Mutations in a nanobody designed against a bacterial DUF7684 domain-containing protein

The target was a bacterial DUF7684 domain-containing protein, with the sequence: MKPRKVIIATDKEYSDEYEYILDDLFKRKIDLFCAWGKYCGQWDTAMDLFITDPKRMDEEHHITTTCHNDEPFDDVLNMAELWFSEKRGNEVEIIKL

The starting nanobody, numbered sequentially along its chain, was: EVQLVESGGGLVQPGGSLRLSCAASGFTLDINDFIGWVRRAPGKGEELVAYLNLQTGITWYADSVKGRFTISADISKNTAYLQMNSLRVEDTAVYYCARVYVDPRTLEKEFYWGQGTLVTVSS

Predicted complex (target, then binder):
């Protein structure tokens, strides 16, 4: 069973070639999406736009997004691990690009 | 036994202020602690509000509270705080204090959460 809390760690700019990652995470019904890196604002915005698209609106499922471009990765990991989930476990998936 | 006990919640009008306290019991806060505040609002998911790395002094705030909330700690009182100013109705939630401890022998993390304190912002 895959974690419901995810950190995307990358210095790459967001582009449509990465939409499949957002789609996978959305279909998995994750709870938390943390973007860490130089362009974290683009990734944060991309996920927000993805989940609010009218064809994907789900009033019963919420994904919280956060953006971190000036913090040590270990602090962001601690933050994500402290985040409560209605599902069991503290596991955080790290996606490195 | 290691415990975190929150206090300072209550009913407040929009624009008001509250200070939440998180008293540590069974351990002593020191510069190696990582402290966070998480909130859960009715009908919404969980949101991390702020964190403080006591070793580095680095803080982080969610965009929804930036400029209005301040996280701090007073080691001499073994207590962490969340000062909440300019409160809005959307700040209504149960607020939980949280701590990360790294066991120096195993390097494994241990997570501690309090039981929560309710903040209601309403006219």
């Amino acid at each position: 069973m895959k974690p419901r809390k995810v950190i995307i760690a990358t210095d790459k700019e967001y582009s449509d070639e990465y939409e499949y990652i957002l789609d996978d995470l959305f279909k998995r019904k994750i709870d938390l999406f943390c973007a860490w890196g130089k362009y974290c604002g683009q990734w944060d915005t991309a996920m927000d736009l993805f989940i609010t698209d009218p064809k994907r609106m789900d009033e019963e499922h919420h994904i919280t997004t956060t953006c971190h471009n000036d913090e040590p990765f270990d602090d962001v990991l601690n933050m994500a691990e402290l985040w409560f989930s209605e599902k069991r476990g503290n596991e955080v998936e790290i996606i490195k690009l | 036994e290691v415990q975190l006990v929150e206090s300072g919640g209550g009913l407040v009008q929009p624009g008001g202020s509250l200070r939440l306290s998180c008293a540590a019991s069974g351990f002593t806060l020191d510069i190696n602690d990582f402290i966070g505040w998480v909130r859960r609002a009715p009908g919404k998911g969980e949101e991390l509000v702020a964190y403080l790395n006591l070793q580095t002094g680095i803080t982080w705030y969610a965009d929804s509270v930036k400029g209005r909330f301040t996280i701090s700690a007073d080691i001499s009182k073994n207590t962490a705080y969340l000062q909440m100013n300019s409160l809005r109705v959307e700040d209504t939630a149960v607020y939980y204090c949280a701590r990360v401890y790294v066991d120096p022998r195993t390097l494994e993390k241990e997570f501690y959460w309090g039981q929560g304190t309710l903040v209601t912002v309403s006219s």

All structures and effects on binding were computed, not measured, and reflect how a structure prediction model judged each interface.

The first design put tyrosine in place of Phe34 in CDR1 and isoleucine in place of Lys109 in CDR3. It scored far below the starting nanobody, which remained the running best. Phe34 had rested against target Asp75, Asn78 and Leu82, while Lys109 had made a hydrogen bond to target Asn78 and a salt bridge to Glu81. An isoleucine side chain can form neither bond, but the model could not place the variant reliably, and the two mutations were not separated.

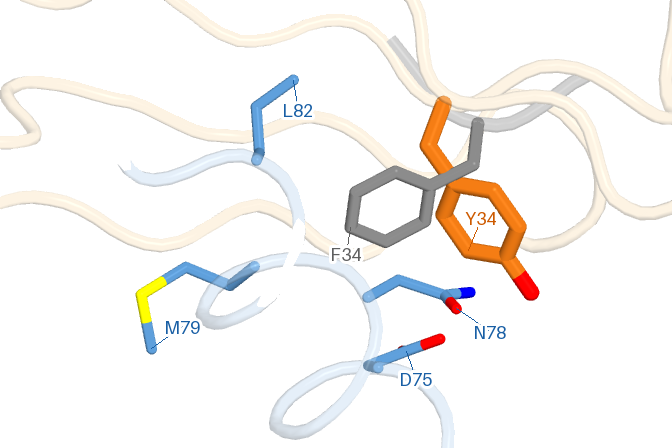
Tyrosine in place of Phe34 near target Asp75, Asn78, Met79 and Leu82, with the old side chain gray, the new one orange and target residues blue. Here and below, any dashes link polar atoms that lie close in one sampled model; the text follows the consensus of the predictions, so the two can differ.

The second design had isoleucine in place of Tyr51 and histidine in place of Ile58, both in CDR2. It ranked far lower than the start and was dropped. Tyr51 had hydrogen-bonded to target Glu71 and lain against Asp75 and Met79, and Ile58 had touched target Pro72. No dependable complex emerged, although losing the tyrosine's ring and hydroxyl was a plausible cost.

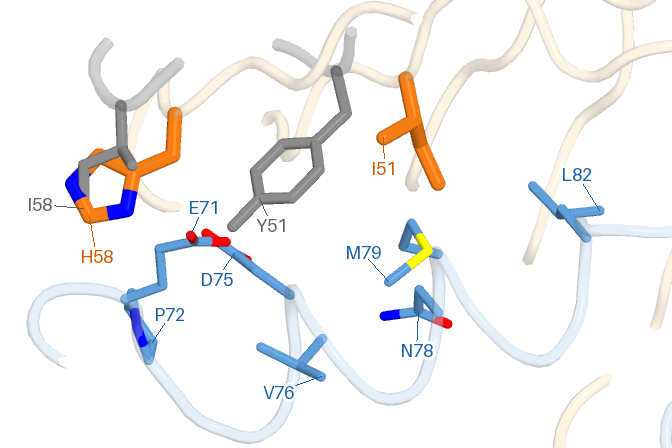
Isoleucine in place of Tyr51 and histidine in place of Ile58, with target Glu71, Pro72, Asp75 and Met79.

Leucine in place of both Asn53 in CDR2 and Phe111 in CDR3 was predicted to diminish binding greatly, and the start was retained. Asn53 had hydrogen-bonded to target Asp75, and Phe111 had covered target Glu81 and Leu82. The variant's position was uncertain, but a nonpolar side chain at binder position 53 may have deprived the aspartate of a polar partner.

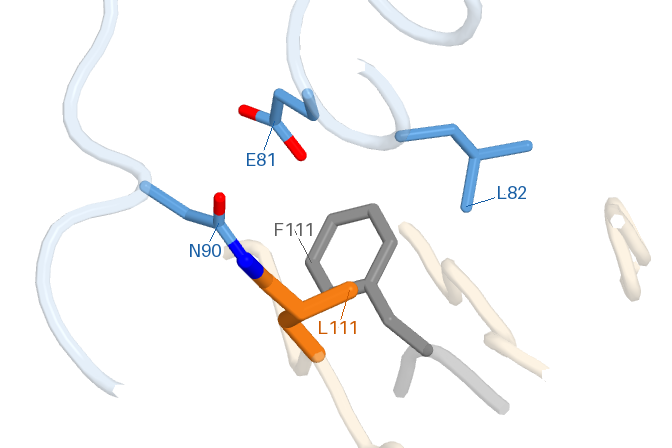
Leucine in place of Phe111, with target Glu81, Leu82 and Asn90.

Histidine in place of Ile58, together with tryptophan in place of Arg99 in CDR3, was computed to be favorable and gave a new running best. Whereas isoleucine had met target Pro72, His58 hydrogen-bonded to target Glu71 and lay against both that residue and Asp75, a reasonable setting for a polar ring. Arg99 had only grazed target Leu82, and Trp99 made no consistent contact. Elsewhere, binder Phe111 reached target Asn90 and binder Trp113 reached Glu86, while binder Phe34 lost its contact with Leu82, Tyr51 its bond to Glu71, and Val100 its contact with Asn78. Neither mutation could be given sole credit.

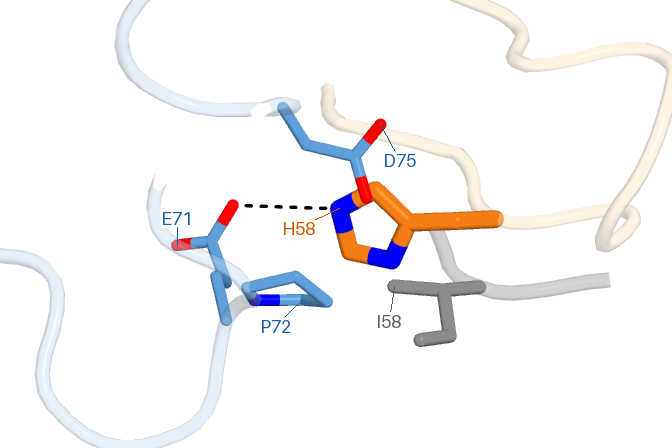
Histidine in place of Ile58, with target Glu71, Pro72 and Asp75.

Aspartate in place of Phe111 made the nanobody far less likely to bind, by the model, and was not kept. The phenyl ring had contacted target Glu81, Leu82 and Asn90. The variant had no trustworthy structure, but a carboxylate would probably be repelled by the glutamate and offer little to the leucine.

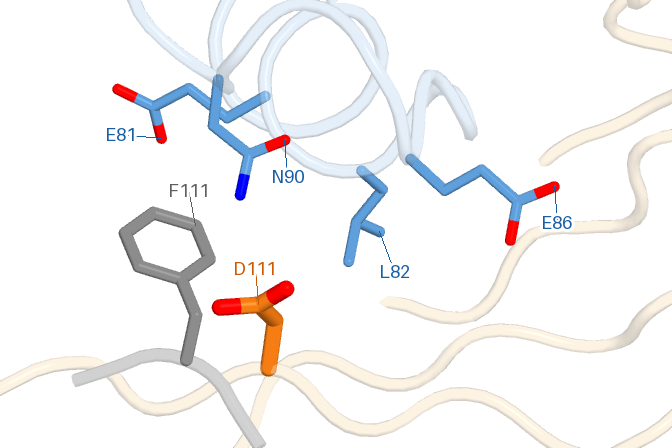
Aspartate in place of Phe111, with target Glu81, Leu82, Glu86 and Asn90.

The next design combined glutamine in place of Phe34 with threonine in place of Asn53. It scored far below the running best and was discarded. Phe34 had touched target Asn78, and Asn53 had hydrogen-bonded to target Asp75. The shorter, branched threonine may have been unable to reach the aspartate, but the model settled on no arrangement that could show which mutation mattered.

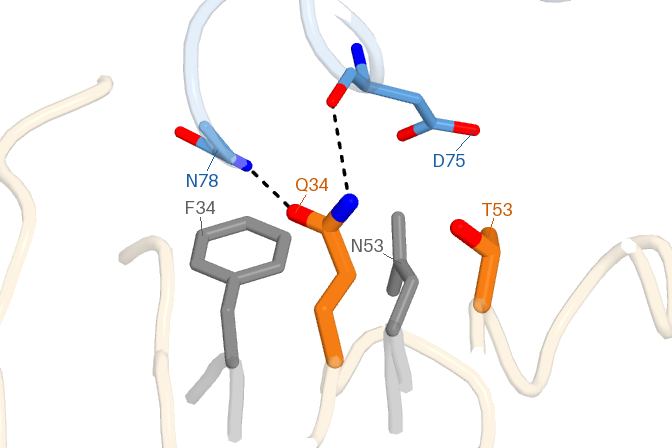
Glutamine in place of Phe34 and threonine in place of Asn53, with target Asp75 and Asn78.

Lysine in place of both Phe34 and the CDR3 residue Val100 was predicted to boost binding, and both mutations were carried forward. Lys34 kept the phenylalanine's contact with target Asn78. Lys100 exchanged the valine's nonpolar contact with target Leu82 for a hydrogen bond to Asn78 and a salt bridge to Glu81. Meanwhile, binder Lys109 lost its bond to target Asn78, and binder Trp113 its packing against Leu82. Long, positively charged side chains probably suited this acidic helix, though neither lysine was tested alone.

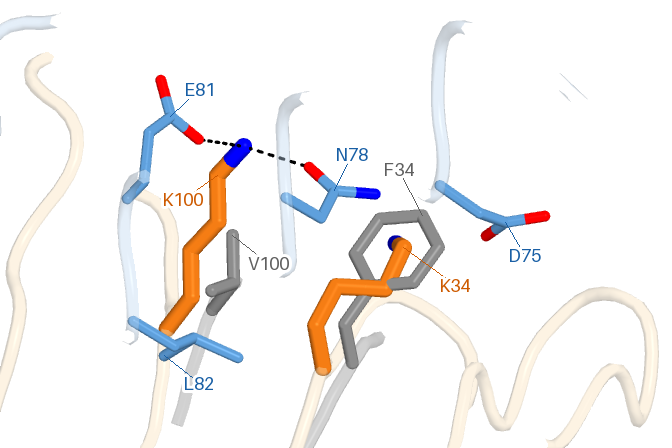
Lysine in place of Phe34 and Val100, with target Asp75, Asn78, Glu81 and Leu82.

Valine in place of Ile35 in CDR1, with asparagine in place of Tyr51, was computed to be strongly unfavorable and was set aside. Ile35 had barely reached target Leu82. Tyr51, by contrast, now hydrogen-bonded to target Asp75 and Asn78 in the running best and also lay across Met79 and Leu82. The variant could not be positioned with confidence, but asparagine seemed too short to span that surface.

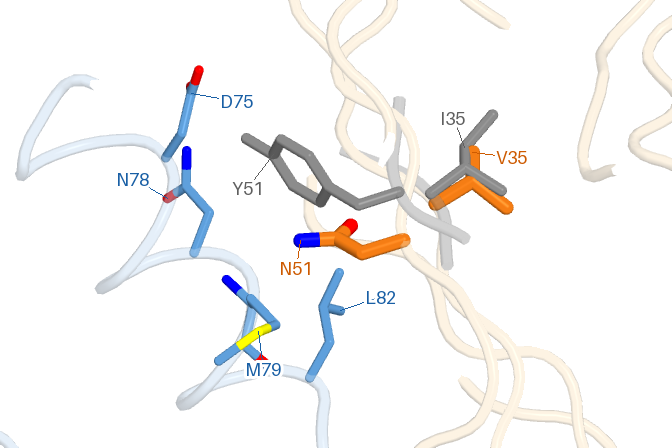
Asparagine in place of Tyr51 and valine in place of Ile35, with target Asp75, Asn78, Met79 and Leu82.

Two CDR3 mutations followed, phenylalanine in place of Ala98 and histidine in place of Lys109. The design ranked far lower, leaving the running best unchanged. Ala98 had made slight contact with target Leu82, and Lys109 had formed a salt bridge with target Glu81. Crowding by the phenyl ring and weaker attraction from a mostly neutral histidine were both possible causes, with no reliable complex to distinguish them.

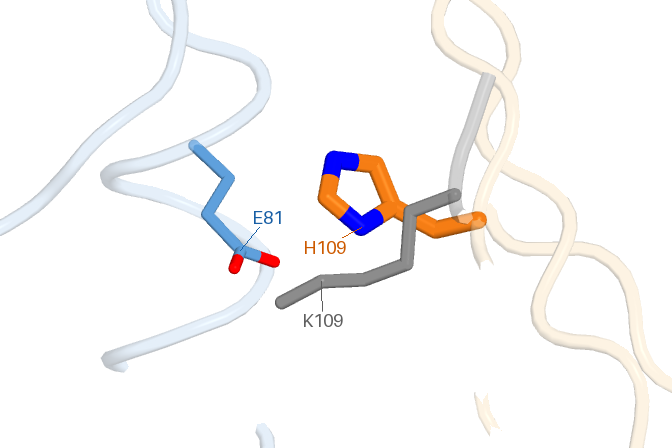
Histidine in place of Lys109 near target Glu81, with the variant overlaid on the earlier design's pose.

Asparagine in place of Tyr51 was then paired with arginine in place of Phe111. The pair scored far below the running best and was rejected. It removed the tyrosine spanning the target helix from Asp75 to Leu82, as well as the ring against target Glu81, Leu82 and Asn90. No clear binding mode was found, and any attraction between arginine and the glutamate apparently could not compensate.

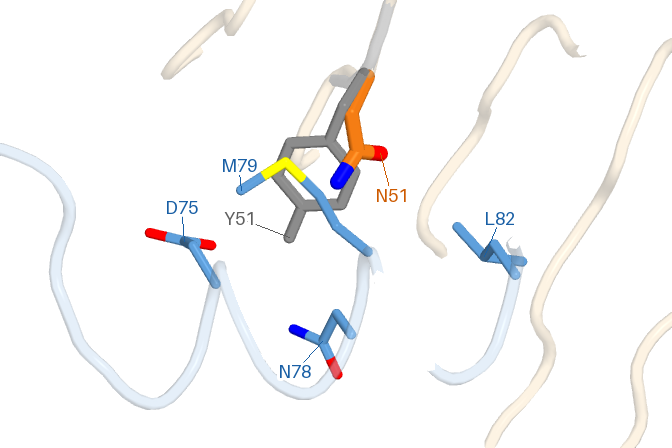
Asparagine in place of Tyr51, overlaid on the earlier design's pose, with target Asp75, Asn78, Met79 and Leu82.

Histidine in place of Lys100, with leucine in place of Phe111, scored about level with the running best and was not adopted. His100 lacked the salt bridge but hydrogen-bonded to target Asn78 and Glu81 and touched Leu82. Of the phenylalanine's target partners, Leu111 retained only Leu82. Binder Glu46 gained a hydrogen bond to the backbone of target Glu86, binder His58 regained its bond to Glu71, and binder Tyr96 met Phe84, while binder Trp60 left Glu71. A smaller hydrophobic residue at 111 thus appeared tolerable, at least alongside this histidine.

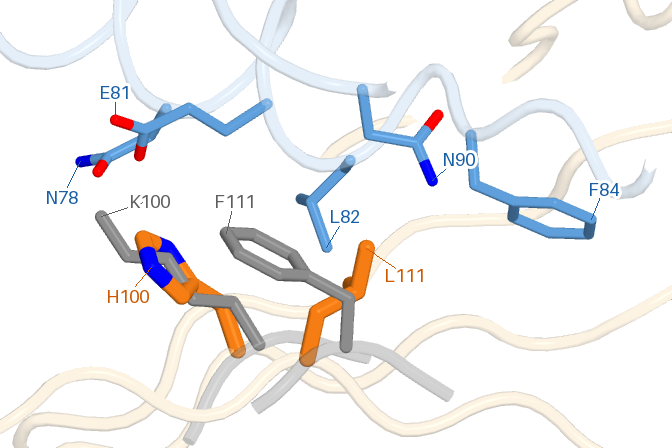
Histidine in place of Lys100 and leucine in place of Phe111, with target Asn78, Glu81, Leu82, Phe84 and Asn90.

Isoleucine in place of Trp99 made the nanobody more likely to bind, by the model, and this design became the running best. Both side chains only brushed target Leu82, so direct contacts did not explain the gain. Elsewhere, the binder's framework Glu46 formed a salt bridge with target Arg88, binder His58 recovered its hydrogen bond to target Glu71, and binder Trp60 lost contact with that glutamate. The smaller residue may have acted indirectly, by changing how CDR3 sat.

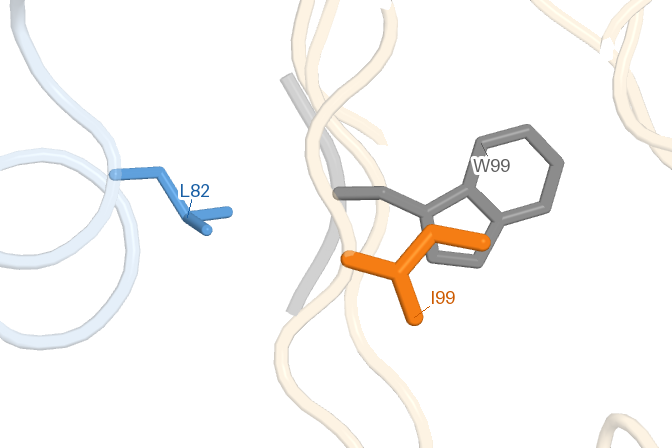
Isoleucine in place of Trp99, with target Leu82.

Tyrosine in place of Ala98 was computed to be unfavorable, and alanine was kept. The alanine had scarcely touched target Leu82, whereas the tyrosine reached target Phe84. The new aromatic contact may have come at the cost of crowding, a reading consistent with the earlier design bearing phenylalanine here.

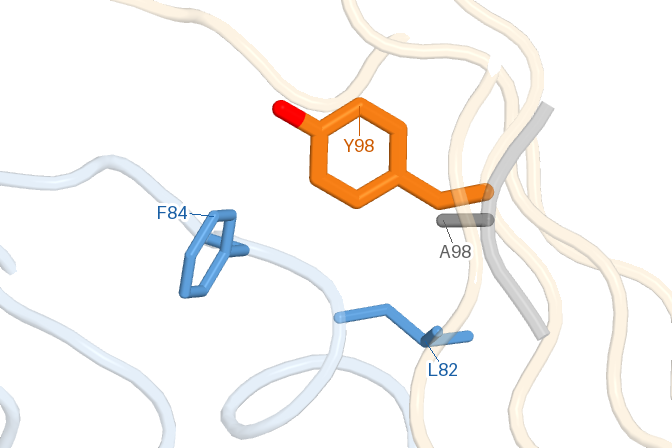
Tyrosine in place of Ala98, with target Leu82 and Phe84.

Arginine in place of Lys34, with isoleucine in place of His58, ranked about the same as the running best, which stood. Arg34 preserved the positive charge and the contact with target Asn78. Ile58 gave up the hydrogen bond to target Glu71 and rested on Pro72 and Asp75, while binder Trp60 moved back into contact with Glu71. These exchanges appeared to balance.

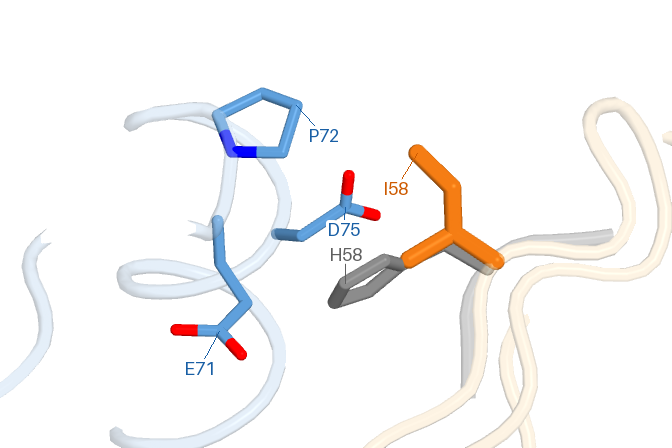
Isoleucine in place of His58, with target Glu71, Pro72 and Asp75.

Arginine in place of Lys100, with serine in place of Phe111, was predicted to diminish binding and was not retained. Arg100 kept the hydrogen bond to target Asn78 and the salt bridge to Glu81, and added packing against both and against Leu82. Ser111 held none of the phenylalanine's contacts, and binder Tyr51 lost its bond to target Asn78. The missing hydrophobic side chain at 111 was the likelier cause, although it was not isolated.

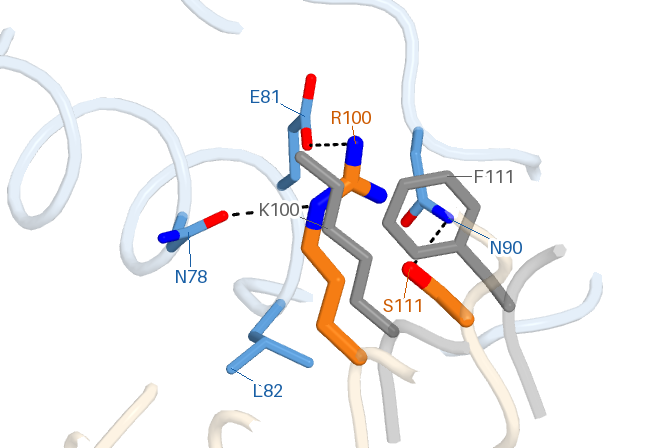
Arginine in place of Lys100 and serine in place of Phe111, with target Asn78, Glu81, Leu82 and Asn90.

Glutamine in place of Tyr51 scored far below the running best and was dropped. Tyrosine had hydrogen-bonded to target Asp75 and Asn78 while covering Met79 and Leu82, and without it the model found no convincing complex. Together with the designs carrying isoleucine or asparagine here, this single mutation suggested that neither polarity nor hydrophobicity alone could replace a ring bearing a hydroxyl.

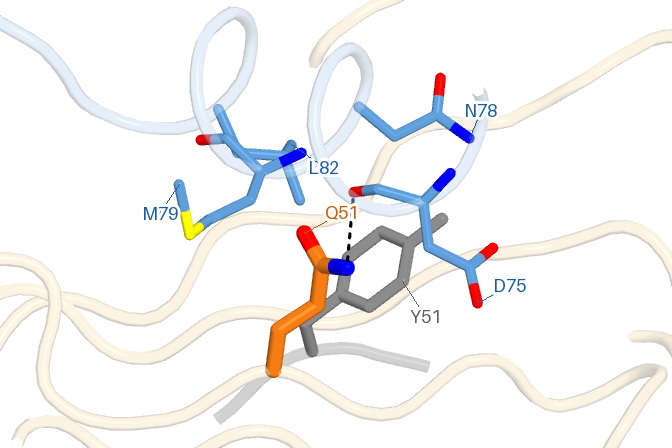
Glutamine in place of Tyr51, with target Asp75, Asn78, Met79 and Leu82.

Isoleucine in place of His58, this time alone, was computed to be roughly neutral, so histidine stayed. Ile58 again traded target Glu71 for Pro72 while remaining against Asp75. Binder Trp60 picked up the contact with Glu71, and binder Glu46 gained a hydrogen bond to the backbone of target Ser85. The histidine's hydrogen bond therefore seemed dispensable in this background.

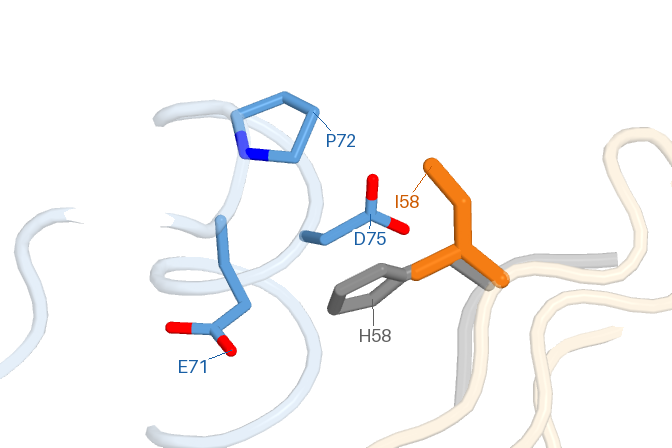
Isoleucine in place of His58, beside target Glu71, Pro72 and Asp75.

Lysine in place of His58, with serine in place of Phe111, ranked lower than the running best and was not kept. Lys58 lost the histidine's contacts with target Glu71 and Asp75 and only skimmed Asp70, while Ser111 again had no stable partner. Binder Lys34 left target Asn78, and binder Glu46 lost both Phe84 and its salt bridge to Arg88. In return, Glu46 bonded to the backbone of target Ser85, binder Leu48 met Leu82, and binder Asn53 settled against Asp75. Either mutation could have contributed, but the added positive charge formed no salt bridge despite its acidic surroundings.

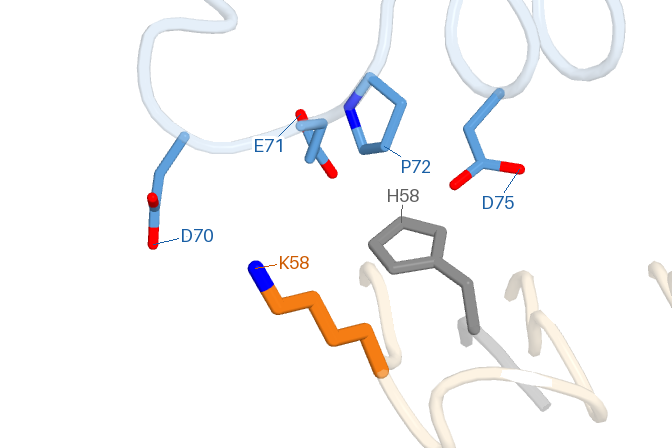
Lysine in place of His58, with target Asp70, Glu71, Pro72 and Asp75.

The best design overall had lysine in place of Phe34 and Val100, histidine in place of Ile58, and isoleucine in place of Arg99. It ranked far higher than the start, and its interface was predicted with confidence.

Its sequence was: EVQLVESGGGLVQPGGSLRLSCAASGFTLDINDKIGWVRRAPGKGEELVAYLNLQTGHTWYADSVKGRFTISADISKNTAYLQMNSLRVEDTAVYYCAIKYVDPRTLEKEFYWGQGTLVTVSS

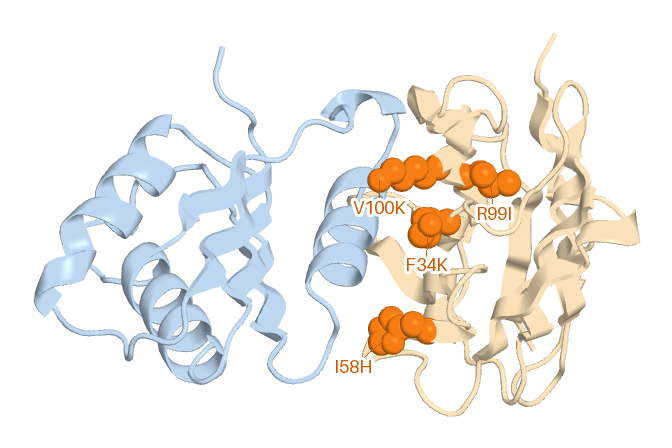
The whole final complex, with the target pale blue, the binder pale orange and side chains that differ from the start as orange spheres.

Taken together, the predictions favored a binder that offered hydrogen bonds and positive charge to the target helix around Asp75, Asn78 and Glu81 while covering its nonpolar Met79 and Leu82. On the binder, this meant tyrosine at 51 and a hydrophobic residue at 111, either phenylalanine or, in one pairing, leucine. It also meant lysine or arginine at 34 and a hydrogen-bond donor at 100, such as lysine, able to reach target Asn78 and Glu81. Position 58 accepted histidine or isoleucine, and isoleucine was preferred to tryptophan at 99 despite making little contact. Binder Val38, Glu46, Leu48, Trp60 and Trp113 completed the interface, largely against the target stretch from Trp83 to Arg88, but were never varied.

The predictions disfavored replacing binder Tyr51, putting aspartate at 111 or placing a bulky aromatic residue at 98. On the less direct evidence of paired mutations, they also favored avoiding serine or arginine at 111 and keeping binder Asn53 and Lys109 as partners for target Asp75 and Glu81, respectively.